Engineer: A tryptophan sits among the arginines of this site on a thioredoxin domain-containing protein from Poaceae.

The target is: MSLTTNVDVFKPPRRGYYWSYYIITSSQELESALAQTYPVVLMFWASWNEPCRVMMRPFRAMAVAKRWAAIFCQVDVDKFKDIVERYRVEALPTFLLLKQGVEKGRVVGAKVADLRTIIMANI

The starting antibody Fv is: VH: QVQLVQSGAEVKKPGASVKVSCKASGYTFTDYYINWMRQAPGQGLEWMGWIDAEDGETTYADKFQGRVTFTLDTSISTAYMELSRLRSDDTAVYYCARPEDGGPPDGQGLEIWGQGTLVTVSS VL: DVVMTQSPLSLPVTLGQPASISCRSSQSLEDDRGVVYLHWYLQKPGQSPQLLIYLEILRASGVPDRFSGSGSGTDFTLKISRVEAEDVGVYYCMQSRQTPSTFGQGTKLEIK

Analyst: The structures and binding effects here are model predictions, not experimental findings. Numbering is sequential along each chain. Binder residues are marked heavy or light, and unmarked ones are the target's.

Engineer: Light S61, in CDR-L2, grazes R116. Is light S61W likely to harm binding?

Analyst: No, it is predicted to be neutral, and the starting design stays. Tryptophan also only grazes R116, so its bulk apparently adds little.

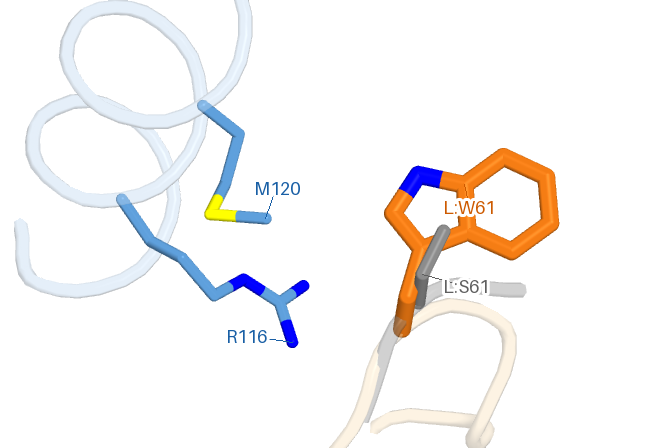
Light S61W near R116 and M120, with the old side chain gray, the new one orange and target residues blue. Here and below, any dashes link polar atoms that lie close in one sampled model; the text counts only contacts that most of the models share.

Engineer: Heavy G107, in CDR-H3, has no steady contact, while light I57, in CDR-L2, rests against R57 and P58. Is binding preserved, improved or reduced following heavy G107A/light I57F?

Analyst: Predicted binding is reduced, with no reliable pose. The ring may fit poorly against the helix, but either mutation could be responsible.

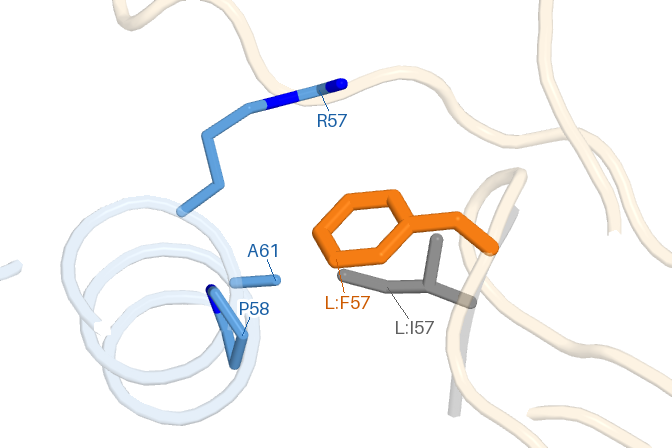
Light I57F near R57, P58 and A61.

Engineer: Heavy D101, in CDR-H3, touches A65 and K66 and hydrogen-bonds to the backbone of R67 and W68. How does heavy D101F alter the interaction?

Analyst: The modelled interaction is diminished, and the pose is uncertain. Phenylalanine cannot make those hydrogen bonds, which may explain it.

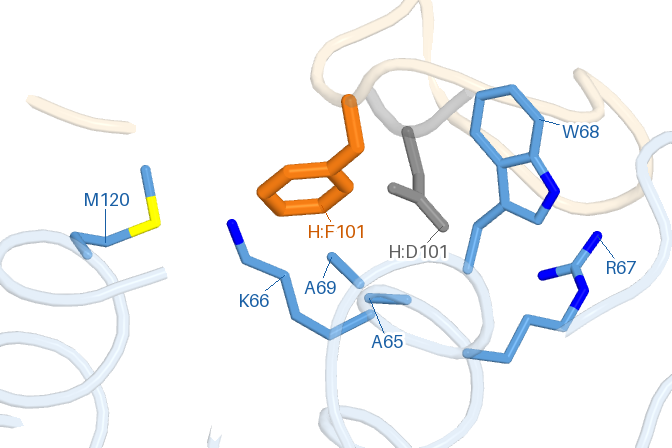
Heavy D101F near A65, K66, R67 and W68.

Engineer: Heavy Y32, in CDR-H1, lacks a stable contact. Which way does binding move with heavy Y32F?

Analyst: Neither way in the prediction, so it is not kept. Phenylalanine brushes R14 and some contacts elsewhere rearrange, but the hydroxyl seems dispensable.

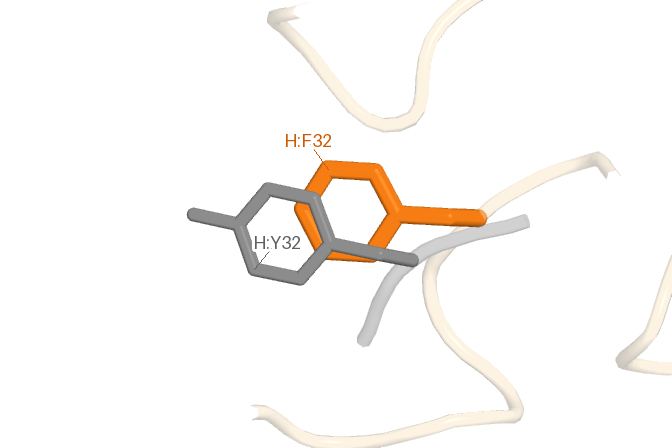
Heavy Y32F, with no target residue close enough to draw.

Engineer: Heavy G102 lightly touches W68. Would heavy G102D strengthen binding?

Analyst: No, it is expected to weaken greatly, and no dependable pose emerges. CDR-H3 may need glycine's small size or flexibility here.

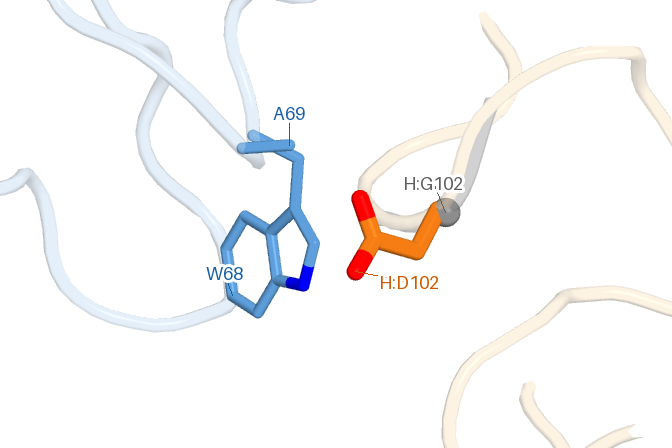
Heavy G102D laid onto the earlier pose, near W68 and A69.

Engineer: Heavy G103 skims R15 and W68, while heavy P104 lies against W68 and hydrogen-bonds through its backbone to R67. Is heavy G103Q/P104D likely to hurt?

Analyst: Yes, it is predicted to be harmful, and the pose is unresolved. Replacing both glycine and proline may change the loop's shape.

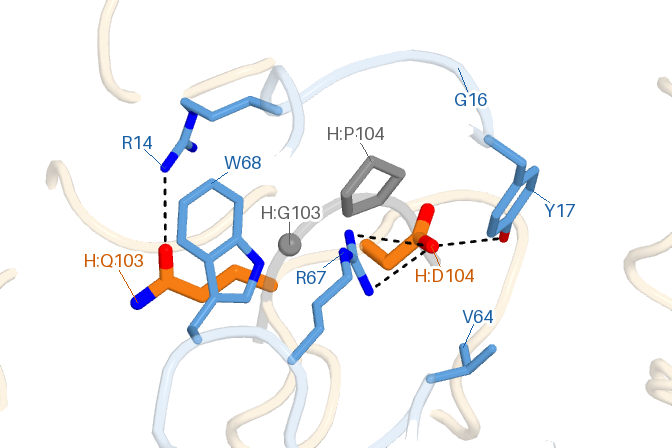
Heavy G103Q/P104D near R14, R67 and W68.

Engineer: Back at the aspartate that bonds to the target backbone and the glycine beside W68, how does binding fare with heavy D101Y/G102S?

Analyst: It is sharply reduced in the model, without a trustworthy pose. Both positions also suffer when mutated alone to other residues, so both may contribute.

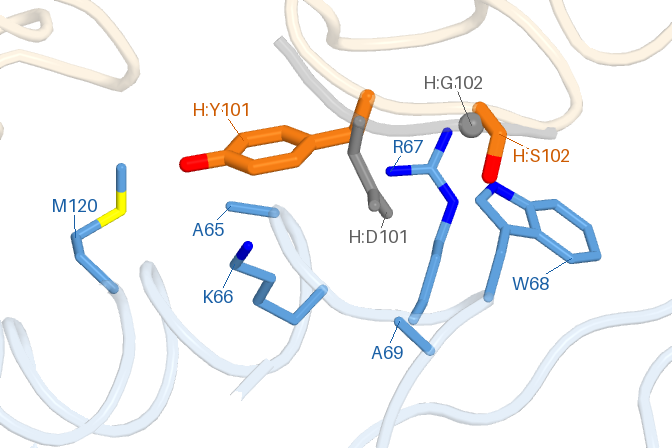
Heavy D101Y/G102S near A65, K66, R67 and W68.

Engineer: Light V36, in CDR-L1, just reaches R57. What does light V36S do to the interaction?

Analyst: The predicted interaction is enhanced, and this mutant becomes the current lead. Serine makes no steady contact, though light I57 now also meets A61. The contacts do not clearly explain the gain.

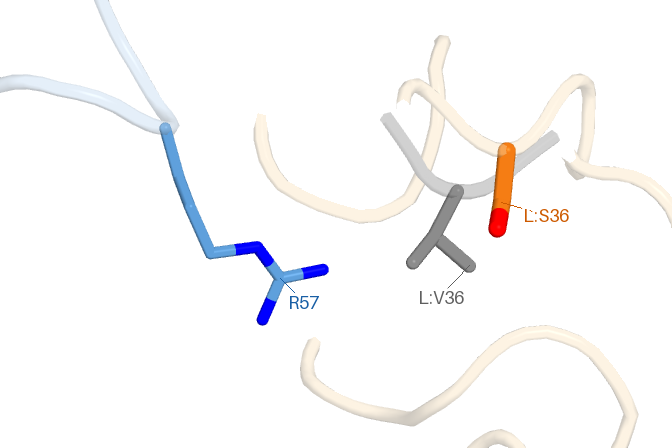
Light V36S near R57.

Engineer: Heavy E54, in CDR-H2, has no regular partner, and light L58, in CDR-L2, sits on A61 and M62. Which direction does binding take with heavy E54Y/light L58W?

Analyst: Steeply downward, by prediction. Tyrosine grazes R14 and tryptophan adds R116, but heavy D106 loses its salt bridge to R67 and light I57 leaves R57. Added bulk may unseat these contacts.

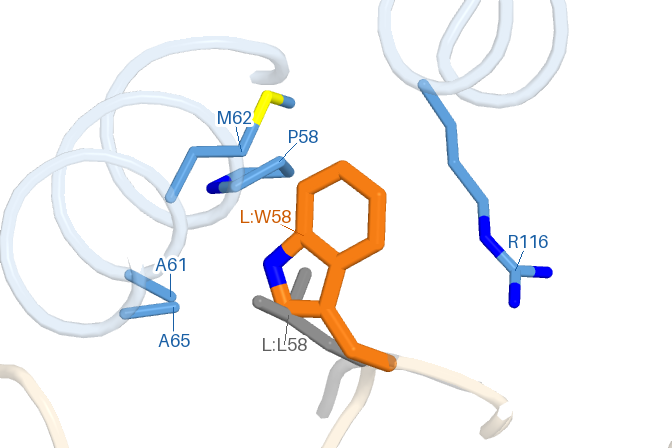
Light L58W near A61, M62 and R116.

Engineer: Light S61 has only that glancing contact with R116. Would light S61R make binding stronger?

Analyst: No, it is predicted to weaken. The arginine lies near K66, suggesting charge repulsion. CDR-H3 gains some contacts but loses the backbone hydrogen bond from heavy D106 to R67.

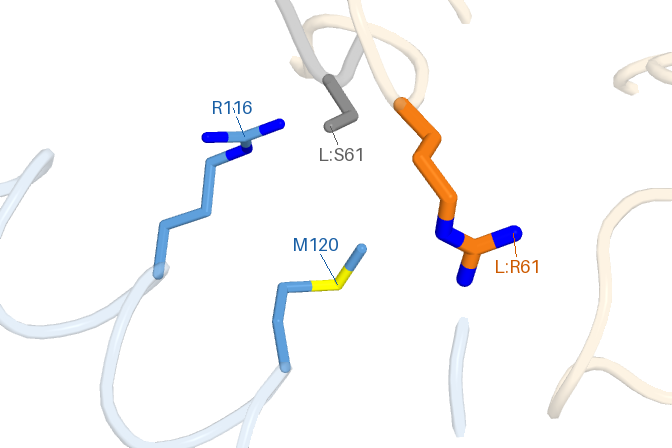
Light S61R near R116 and M120.

Engineer: In the current lead, heavy E57 of CDR-H2 has no steady contact, and heavy P104 leans on R15 and W68. Is heavy E57W/P104F likely to be harmful?

Analyst: Yes, severely so in the model. Tryptophan meets K11, phenylalanine meets R67 and W68, and the pose shifts. The large rings may force a poorer overall fit despite the new contacts.

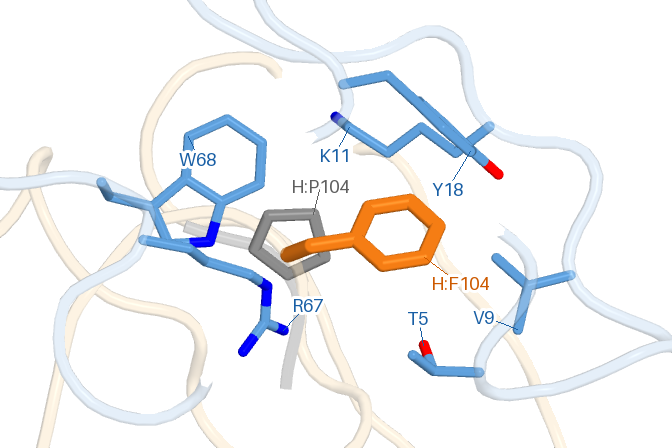
Heavy P104F near Y18, R67 and W68, with the old binder laid onto the new pose.

Engineer: Light V35, in CDR-L1, nestles against R60, A61 and V64. Does light V35P preserve, improve or reduce binding?

Analyst: It greatly reduces computed binding, despite new CDR-H2 contacts with R14 and R15. Proline keeps only A61, suggesting that valine's wider coverage of the helix matters.

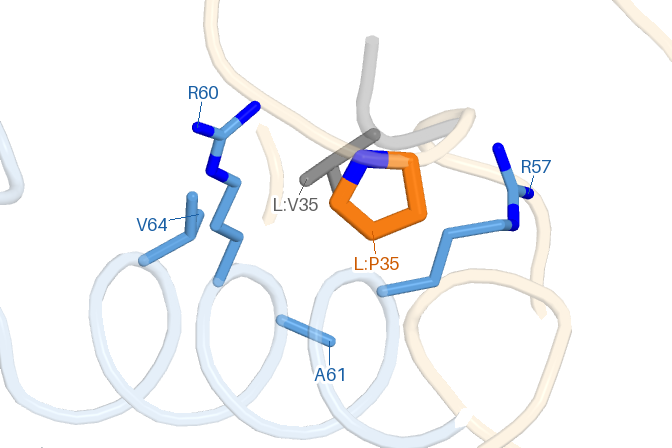
Light V35P near R60, A61 and V64.

Engineer: Light R33, in CDR-L1, contacts Y21 and V64, and light I57 contacts R57, P58 and A61. How does light R33I/I57L alter the interaction?

Analyst: It is strongly enhanced in the prediction, making this the current lead. Isoleucine packs against Y21 and R60, with a backbone hydrogen bond to R60. Leucine keeps R57 and P58, and heavy D55 gains a salt bridge to R14. Removing positive charge near target arginines plausibly helps, but neither mutation is tested alone.

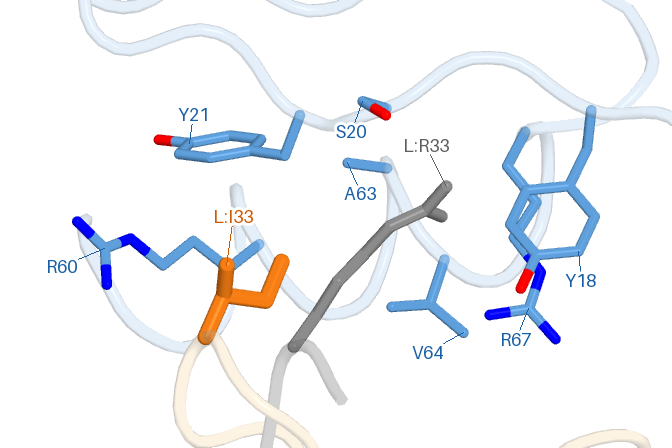
Light R33I near Y21, R60 and V64.

Engineer: With light I33 on Y21 and R60, and light L57 on R57 and P58, which way does light I33L/L57A move binding?

Analyst: Far downward in the model. Leucine retains only Y21, alanine has no steady contact, and heavy-chain bonds to R14 and R15 are lost. Altered branching and shorter reach could both contribute.

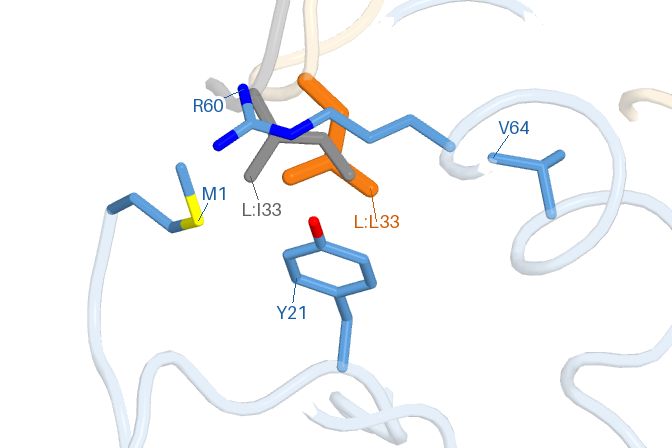
Light I33L near Y21 and R60.

Engineer: Light Y37, in CDR-L1, rests on V64 and hydrogen-bonds to R67. Would light Y37D bind more strongly?

Analyst: No, it is expected to bind much more weakly. Aspartate holds neither contact. Its charge suits an arginine, but it is probably too short to replace tyrosine.

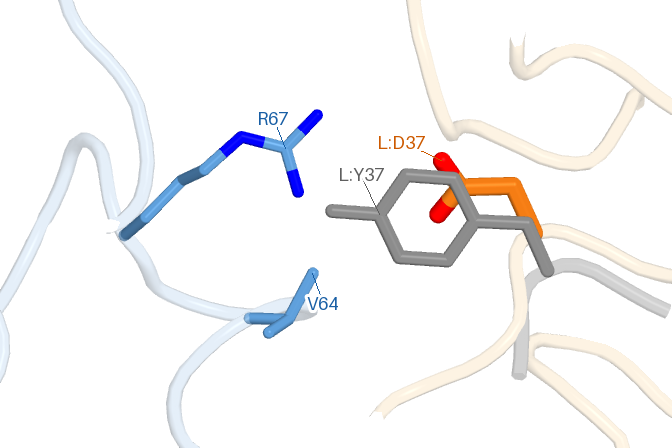
Light Y37D near V64 and R67.

Engineer: Heavy Y33, in CDR-H1, lies against R15, and light I33 against Y21 and R60. Is heavy Y33E/light I33W likely to do harm?

Analyst: Yes, the predicted harm is large. Glutamate loses R15, while tryptophan spreads over M1, Y18, Y21, I23 and R60. The pose shifts, and heavy-chain bonds to R14, R15 and R67 are lost. Either removing one ring or adding the other could be the cause.

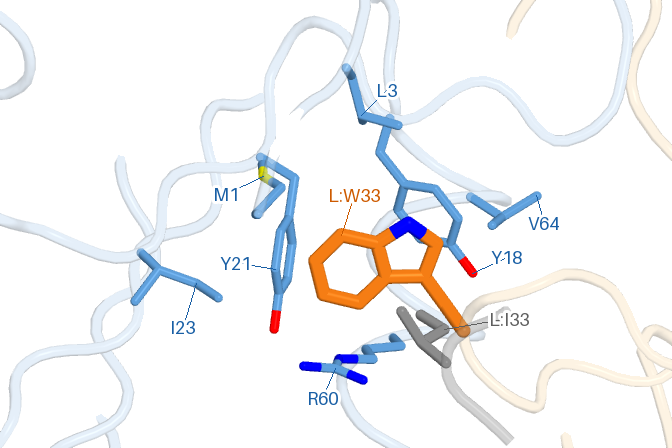
Light I33W near M1, Y18, Y21, I23 and R60.

Engineer: With heavy Y33 on R15 and light V35 on R60, A61 and V64, what happens to binding following heavy Y33W/light V35E?

Analyst: Predicted binding falls sharply, with no reliable pose. Burying a charge against A61 and V64 may be costly, though the tryptophan could also interfere.

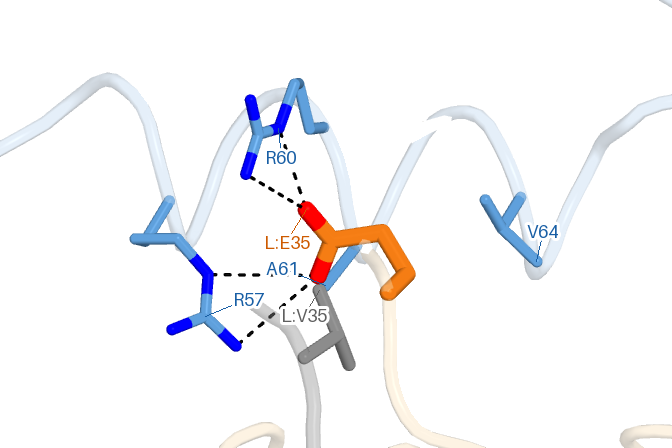
Light V35E near R60, A61 and V64.

Engineer: Which design comes out best overall?

Analyst: The one carrying light R33I/V36S/I57L, predicted to bind far better than the start: VH: QVQLVQSGAEVKKPGASVKVSCKASGYTFTDYYINWMRQAPGQGLEWMGWIDAEDGETTYADKFQGRVTFTLDTSISTAYMELSRLRSDDTAVYYCARPEDGGPPDGQGLEIWGQGTLVTVSS VL: DVVMTQSPLSLPVTLGQPASISCRSSQSLEDDIGVSYLHWYLQKPGQSPQLLIYLELLRASGVPDRFSGSGSGTDFTLKISRVEAEDVGVYYCMQSRQTPSTFGQGTKLEIK

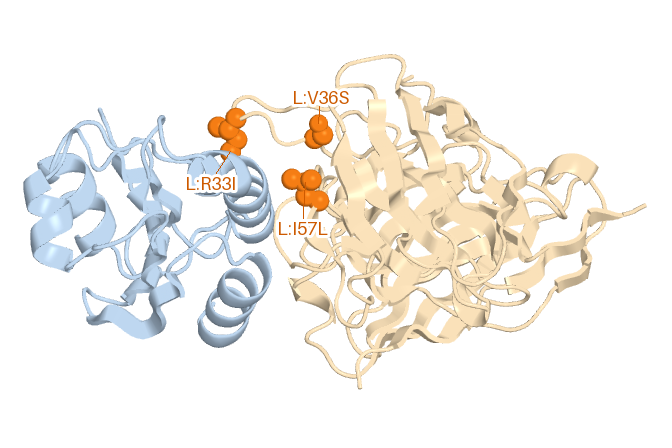
The final complex, with the target pale blue, the binder pale orange and the mutated side chains as orange spheres.

Engineer: What does this target want from a binder?

Analyst: The predictions favor acidic side chains facing its arginines: heavy D52, E54, D55 and E57 around target R14 and R15, heavy D106 at target R67, and light E56 at target R57. Along the helical face, they favor medium-sized aliphatic residues, namely light I33, V35, L55, L57 and L58. Tyrosine suits light 37 and possibly heavy 33, and serine is preferred to valine at light 36.

They also favor leaving heavy D101 through P104 intact, although that stretch makes little direct contact in the final model. They argue against adding positive charge near K66, shortening side chains that pack on the target, or putting proline at light 35. No mutant that introduces a large aromatic improves predicted binding, even when it touches more of the target.